A tyrosine on a helix of the bacterial ferric uptake regulation protein lay at the center of the site, with a leucine to one side and an arginine to the other. A 64-residue minibinder lay across it with two helices. Target and binder were modeled together by computer, so every structure and outcome here is a prediction rather than a measurement.

Target sequence: MANTHVKEMKALKEHLGKHQLKLTRQRELILSAFLRQEHITAEAMYHQLAKSDPHLGLATIYRTLNLFCDAGLAQARHFGSQTQYDNITHKGHHDHLICTGCQKIVEFENEEIERLQEEVASKNKFTITTHRLELYGLCSRCRH

Starting binder sequence: RRPARDMREMEQFFERRYEEFMERLRRKYPGEDGAEADEAIERELERAFERLRREFEERRRRRQ

In silico complex, binder last:
């Protein structure tokens, strides 16, 4: 259990060091909780960590989750009134279908979509370093 | 009346303010390096969010 996150902790520490920032105790706490999940909002993180550190504020969580994005450990998604932070450390790349009615998230991977993205980039003389694909709509339950 | 719904409204209200605060703090600490600047920025953000939280809650109570 303690060893499952050593690589991610080291990667975050190296990233922070390049920008002359520190891996504080609060940032370690947030990272440990984040890595146990596939996606989370800042609000949910705040409620989860209240027992572990009741002095941990929402602004610190916002900033730390955005540092994870800069370090390549997380990816932010904006839908409706919320930002969702996806854990991208454990799985291959996943695209998302998001229901605007009930907030259901369906993760998917489609090789043809990936190929078309590369084709567009090549035609425009780009090299893709990362991408996000979010498809917003209504699930079968919500579209009635 | 549900806390999760109130937090969602508060999150949306603060998300735009977060970027505004960060822009101001970047100007206040231009090119400043190290843990001391980082700690100062974090402290200022937390104080700013706490003030906005109180203002947000007062506005909601007024509508009651």
């Amino acid at each position: 259990m303690a060893n499952t996150h050593v690589k991610e902790m080291k990667a975050l520490k190296e990233h922070l060091g390049k920008h002359q920032l520190k891996l504080t105790r609060q940032r370690e706490l947030i990272l440990s909780a984040f890595l146990r999940q596939e996606h989370i909002t800042a609000e949910a993180m705040y409620h989860q960590l209240a027992k572990s550190d009741p002095h941990l504020g929402l602004a610190t969580i916002y900033r730390t989750l955005n540092l994870f994005c800069d370090a390549g450990l997380a990816q932010a998604r904006h839908f409706g009134s919320q930002t969702q932070y996806d854990n991208i450390t454990h799985k291959g790349h996943h695209d998302h279908l998001i229901c605007t009615g009930c907030q259901k998230i369906v993760e998917f991977e489609n090789e043809e979509i990936e190929r078309l993205q590369e084709e567009v980039a090549s035609k425009n003389k780009f090299t893709i370093t990362t991408h996000r694909l979010e498809l917003y709509g209504l699930c079968s339950r919500c579209r009635h | 009346r549900r806390p999760a719904r109130d937090m969602r409204e508060m999150e949306q209200f603060f998300e735009r303010r977060y970027e505004e605060f960060m822009e101001r703090l970047r100007r206040k600490y231009p090119g400043e390096d190290g843990a001391e600047a980082d700690e100062a920025i974090e402290r200022e953000l937390e104080r700013a969010f706490e003030r906005l939280r109180r203002e947000f809650e007062e506005r909601r109570r007024r509508r009651q």

The first variant combined E11F and R26K in the binder's first helix. E11 had hydrogen-bonded to target Y62 but sat near the like charge of target E43, while R26 had no lasting contact. The variant was predicted to bind more tightly and became the running best. F11 packed against target E43, Y46 and L58, and K26 stayed clear. Replacing a repelled charge with a nonpolar ring probably helped, although the two mutations were not separated.

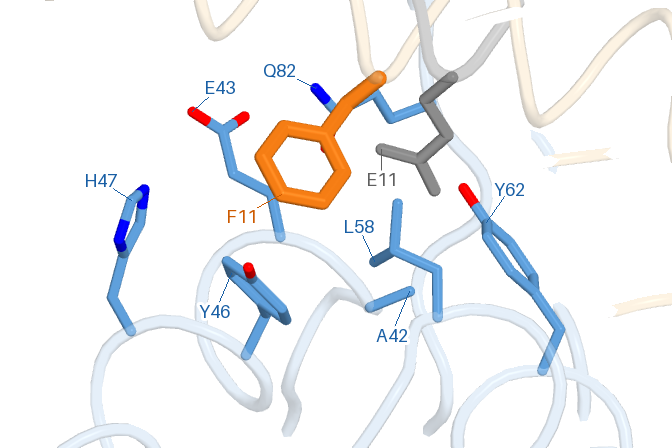
E11F, with the old side chain in gray, the new one in orange and target residues including E43, Y46, L58 and Y62 in blue. Only one of the repeated predictions is pictured each time, with dashes for its possible hydrogen bonds; the description keeps to bonds found in a majority of the models.

M7N replaced a methionine that only grazed target E43 and H47. Predicted affinity was essentially unchanged, and M7 was kept. N7 formed no persistent contact, which suggested that this edge position contributed little.

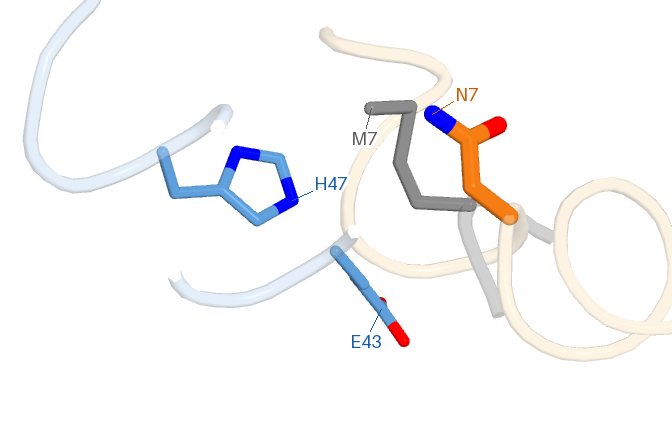
M7N beside target E43 and H47.

F49P, in the second helix, removed a ring that rested on target L58, A59 and Y62. The variant was predicted to bind far more weakly, and no reliable complex emerged. Proline probably both gave up this nonpolar packing and distorted the helix.

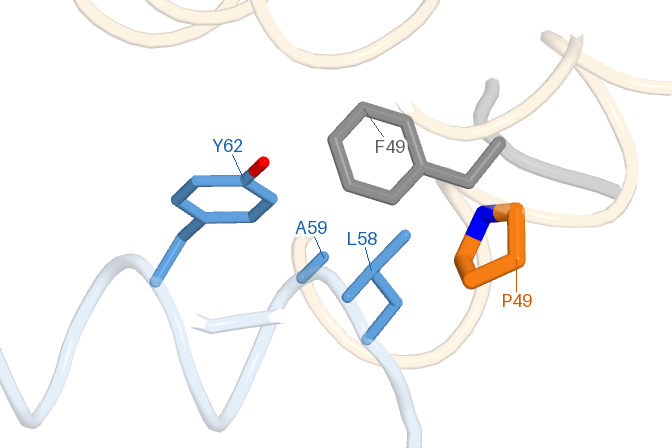
F49P with target L58, A59 and Y62.

E15D shortened a glutamate that touched target Y62, Q82 and T83 and hydrogen-bonded to the side chain and backbone of T83. Predicted affinity was higher, and the mutation was carried forward. D15 kept the backbone bond and added one to Y62, against which binder F14 now packed. The shorter carboxylate appeared to fit the gap between the target's tyrosine and loop more closely.

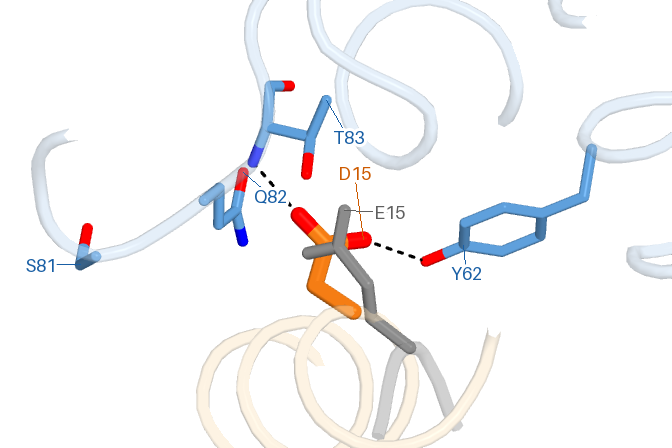
E15D among target Y62, S81, Q82 and T83.

M7E and Y18I were made together. In the running best, M7 lay against target Y46, and Y18 touched target Y62 and hydrogen-bonded to N66. The pair was predicted to bind more tightly and was retained. E7 hydrogen-bonded to target H47, I18 stayed on Y62, and binder M22 and L45 reached target N66 and R63, respectively. A smaller residue at 18 may have let the helices settle closer, but neither mutation was tested alone.

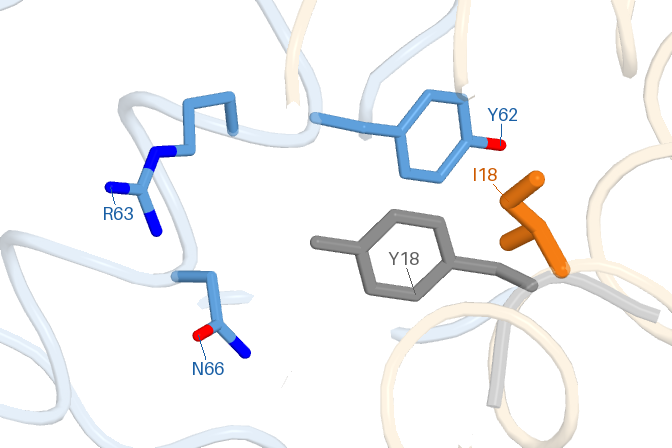
Y18I near target Y62, R63 and N66.

E42D shortened a binder glutamate that formed a salt bridge with target R27, hydrogen-bonded to T60 and touched R63. Predicted affinity fell, so E42 stayed. D42 paired with R63 but lost R27 and T60. The charge was the same, so reach was the likely difference.

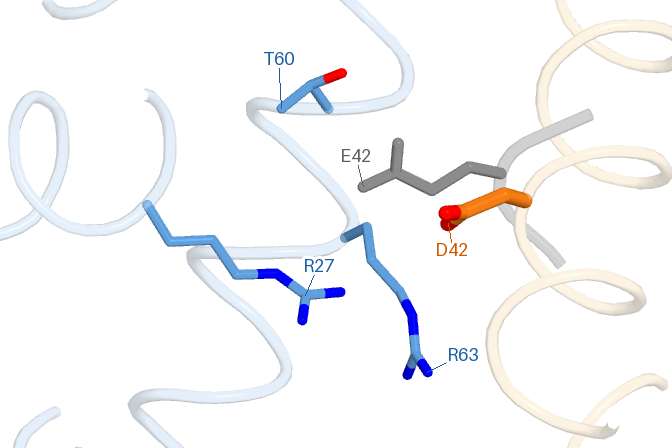
E42D with target R27, T60 and R63.

The next variant carried D15N and G31H. D15 had hydrogen-bonded to target Y62 and T83, and G31, in the binder's loop, had brushed target H19. This variant was predicted to bind more weakly and was set aside. N15 kept the bond to Y62 but moved from T83 to the backbone of target S81, while H31 still only skimmed H19. Loss of the carboxylate was a plausible cause, though so was loss of a flexible loop glycine.

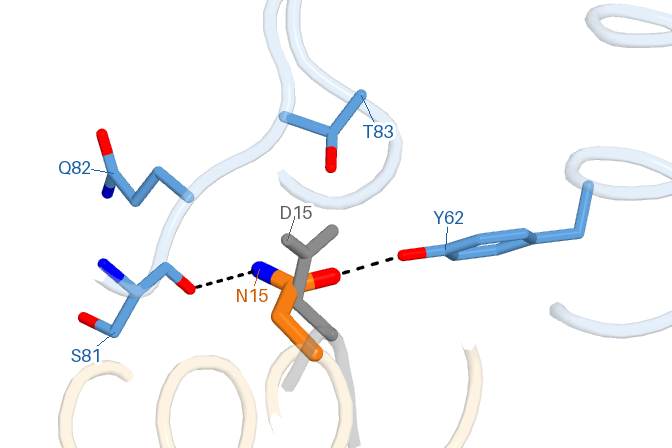
D15N among target Y62, S81, Q82 and T83.

D15L put leucine in place of the same aspartate between target Y62 and T83. Predicted affinity was far lower, and the binder had no dependable placement. Leucine resembles aspartate in shape but cannot hydrogen-bond through its side chain, so it probably left the target's polar groups without a partner.

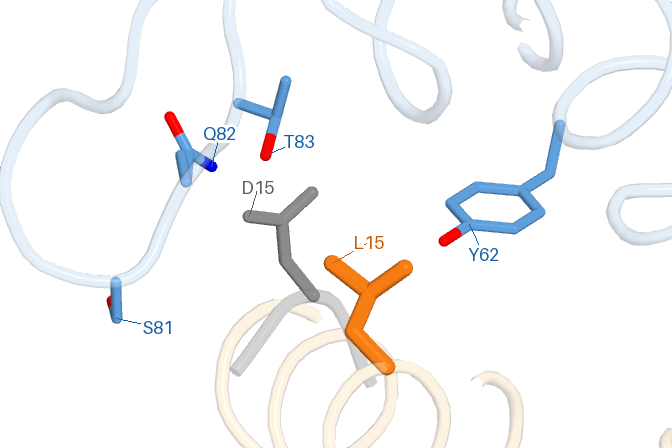
D15L beside target Y62, Q82 and T83.

D15Q exchanged that aspartate, again with its bonds to target Y62 and T83, for a longer, neutral amide. The variant was predicted to bind more weakly, and D15 remained. Q15 bonded to both side chains but no longer to the T83 backbone. A backbone NH pairs well with a carboxylate, which may explain why polarity alone was insufficient.

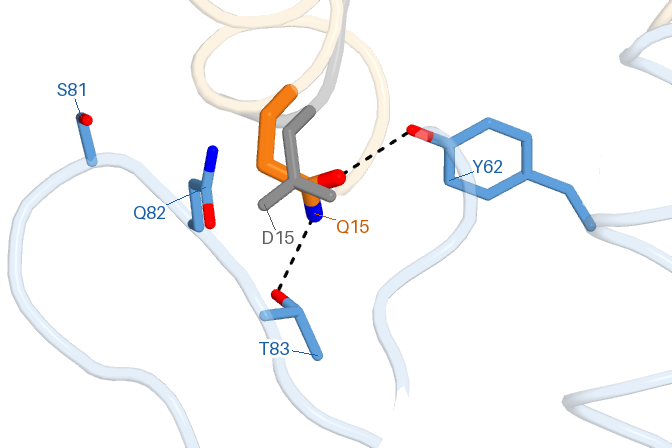
D15Q with target Y62, Q82 and T83.

F11W and F14I altered two binder rings, the first lying on target E43, Y46 and L58 and the second on L58. Predicted affinity stayed about level, and the running best was unchanged. W11 covered the same residues as F11, whereas I14 lost contact. The patch seemed to accept a larger aromatic ring, although a gain at one position could have masked a loss at the other.

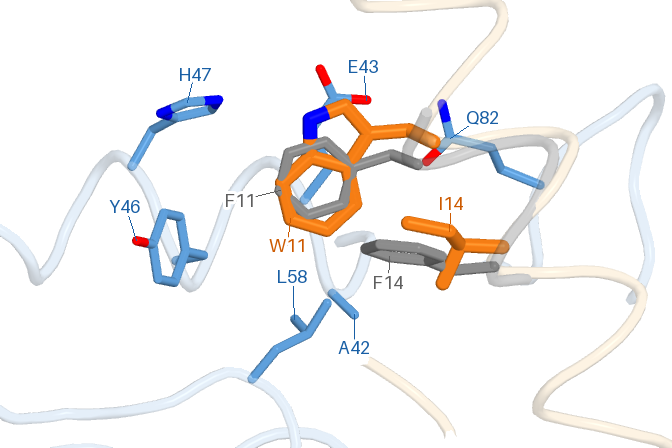
F11W and F14I near target E43, Y46 and L58.

E19P replaced a first-helix glutamate that leaned on target H78. The variant was predicted to bind more tightly and became the running best. P19 also touched H78, and binder D15 lost its bond to the side chain of target T83. These contacts did not explain the gain, which was unusual for a proline within a helix.

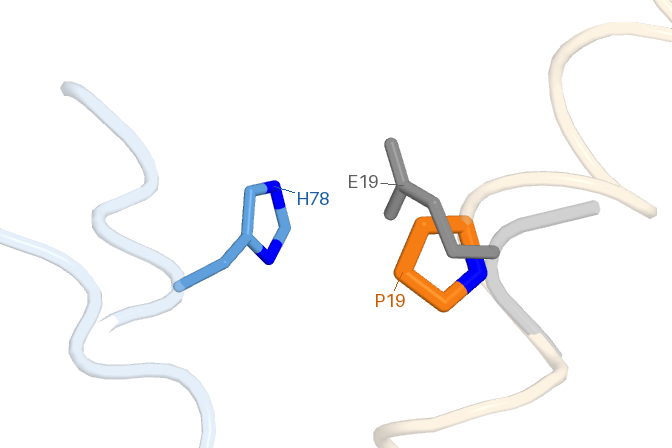
E19P beside target H78.

M22G was paired with D33H. M22 had packed against target N66, and D33, in the binder's loop, had hydrogen-bonded to target H19. Predicted affinity was lower, and both mutations were dropped. G22 made no contact, H33 merely grazed H19, and a salt bridge between binder K26 and target D70 disappeared. Either the lost interactions or glycine's tendency to loosen a helix could have been responsible.

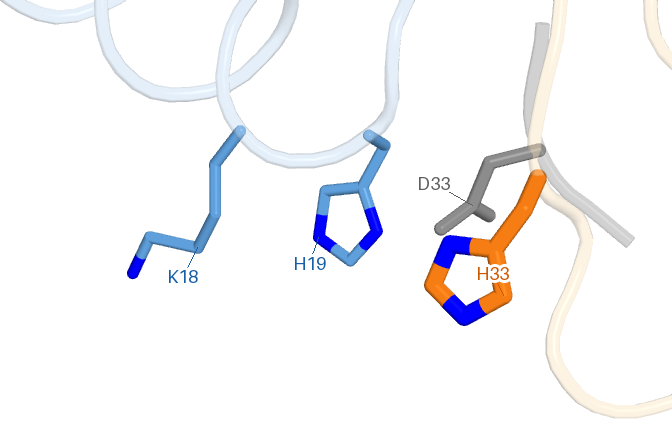
D33H near target K18 and H19.

M22I and F49L changed the methionine on target N66 and the phenylalanine on target L58, A59 and Y62. Together they raised predicted affinity, and both were kept. I22 touched Y62 as well as N66, L49 preserved the phenylalanine's contacts, and binder E23 and K26 gained hydrogen bonds to N66. Closer packing around the tyrosine may have outweighed the new proximity of E23 to the like charge of target D70, but the credit could not be divided between the mutations.

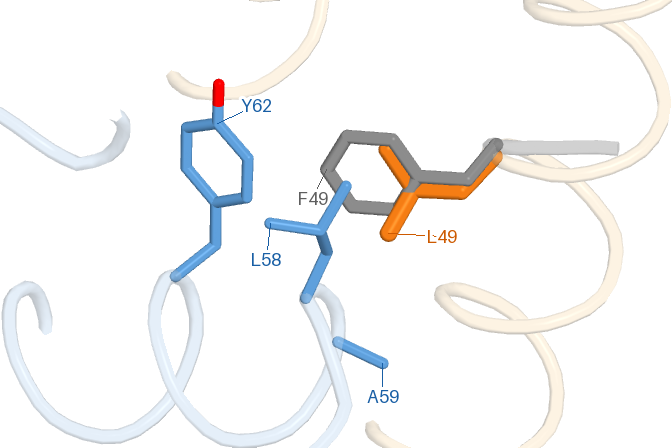
F49L against target L58, A59 and Y62.

F11H substituted a smaller, polar ring for the phenylalanine on target E43, Y46 and L58. The variant was predicted to bind much more weakly and could not be placed with confidence. Given the earlier tolerance of tryptophan, this patch appeared to need a broad hydrophobic surface that histidine did not supply.

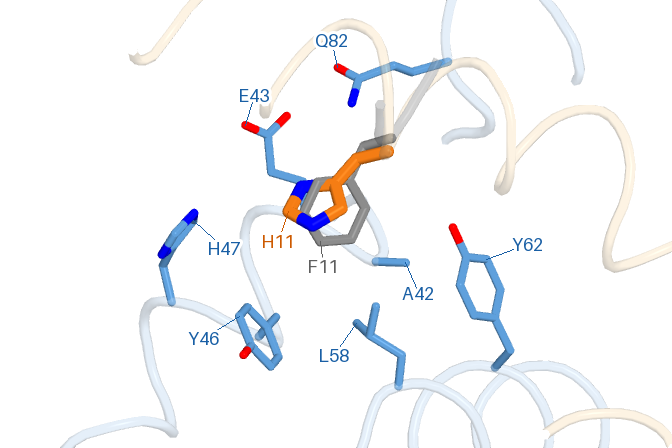
F11H laid onto the earlier design's pose, near target E43, Y46, L58 and Y62.

F11K and E42Y removed both that phenylalanine and the glutamate bound to target R27 and T60. Predicted affinity dropped sharply, and no credible binding arrangement was found. Lysine might have complemented target E43, but the variant gave up nonpolar packing on one helix and a salt bridge on the other, and either loss could have mattered.

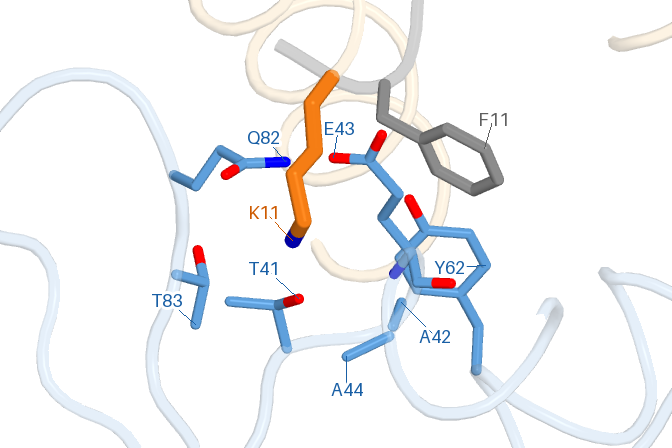
F11K laid onto the earlier design's pose, near target A42, E43 and Y62.

E7S replaced a glutamate that hydrogen-bonded to target H47 while lying close to the negative charge of target E43. Predicted affinity hardly moved, and E7 was kept. S7 touched both residues only lightly. The lost bond and the relieved repulsion may have canceled, or the position may simply have mattered little, as M7N had suggested.

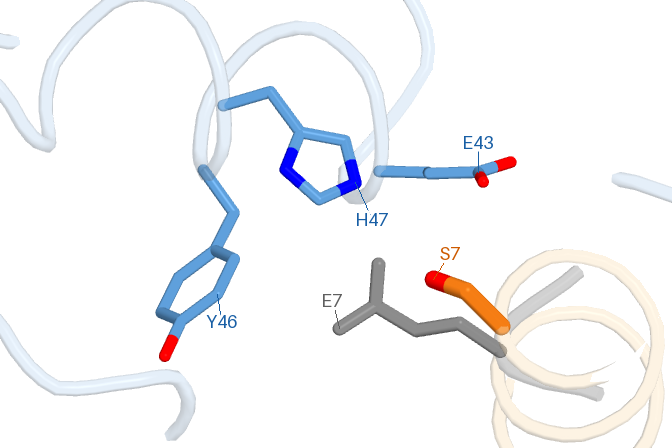
E7S with target E43, Y46 and H47.

P19L and A35V came together. P19 by then only skirted target T83 and Y85, and A35 formed a backbone hydrogen bond with target Q20. The variant was predicted to bind more weakly and was not retained. L19 packed on T83, and V35 kept the backbone bond while adding contact with target K22. However, binder D15 lost its bond to target Y62, and binder E23 its bond to N66, so the added bulk may have shifted the first helix.

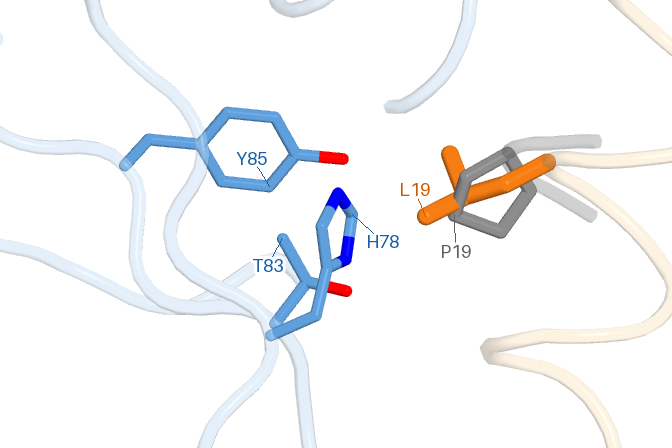
P19L near target H78, T83 and Y85.

D15W and L49Y enlarged the aspartate bonded to target Y62 and the T83 backbone, and the leucine on target L58, A59 and Y62. Predicted affinity was far lower, with no trustworthy complex to inspect. Loss of the carboxylate and crowding by tryptophan were likely contributors, in line with D15L, and the effect of Y49 remained unknown.

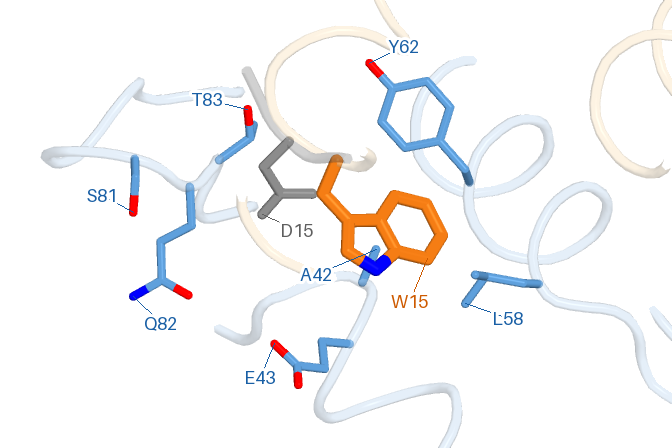
D15W with target L58, Y62, Q82 and T83.

K26T was combined with R53F. K26 had hydrogen-bonded to target N66 and formed a salt bridge with D70, while R53 had no regular target contact. The pair was predicted to bind more weakly and was discarded. T26 only brushed target R63, F53 made no contact, and binder E23 lost its bond to N66. The missing lysine interactions were the likelier cause, although an effect of R53F on the binder's fold was not excluded.

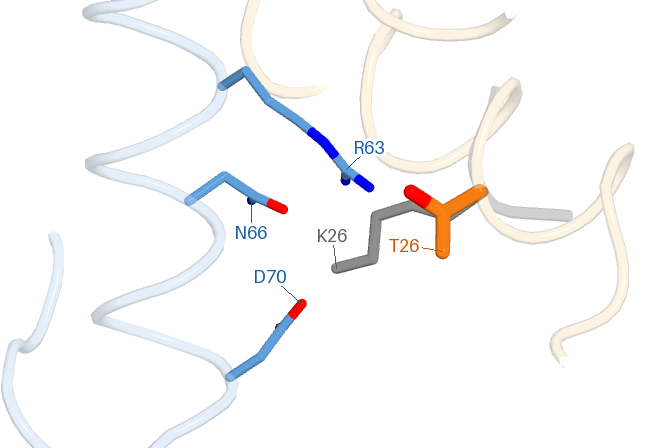
K26T near target R63, N66 and D70.

The best design overall was the variant that introduced M22I and F49L, which also carried M7E, E11F, E15D, Y18I, E19P and R26K. It was predicted to bind far more tightly than the starting binder, with a confidently modeled interface.

Final binder sequence: RRPARDEREMFQFFDRRIPEFIERLKRKYPGEDGAEADEAIERELERALERLRREFEERRRRRQ

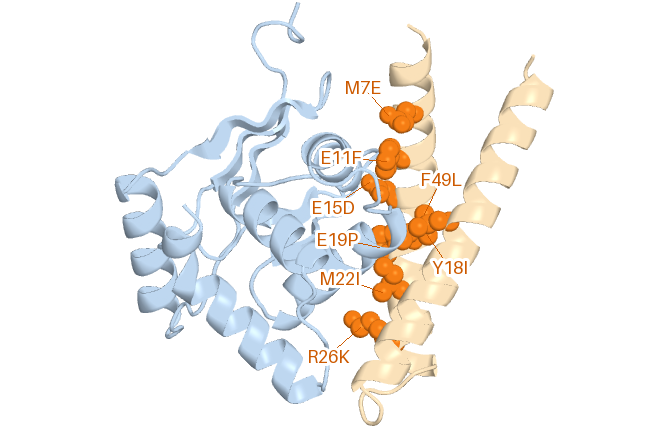
The final complex, with the target in pale blue, the binder in pale orange and side chains that differ from the start as orange spheres.

The predictions favored a binder that surrounded target Y62 with nonpolar side chains and anchored them with well-placed charges. They favored a large hydrophobic ring at binder position 11, over target Y46 and L58, and a short carboxylate at 15, between target Y62 and the T83 backbone. Isoleucines at 18 and 22 and leucine or phenylalanine at 49 completed the packing. At the margins, the favored designs had glutamate at 42 reaching target R27 and T60, lysine at 26 facing target N66 and D70, and the unvaried D38 pairing with target R27 and R63. Position 7 was permissive, and proline was favored at 19 for no clear reason. The predictions argued against histidine or charged residues at 11, longer or uncharged residues at 15, a shorter acid at 42 and proline at 49.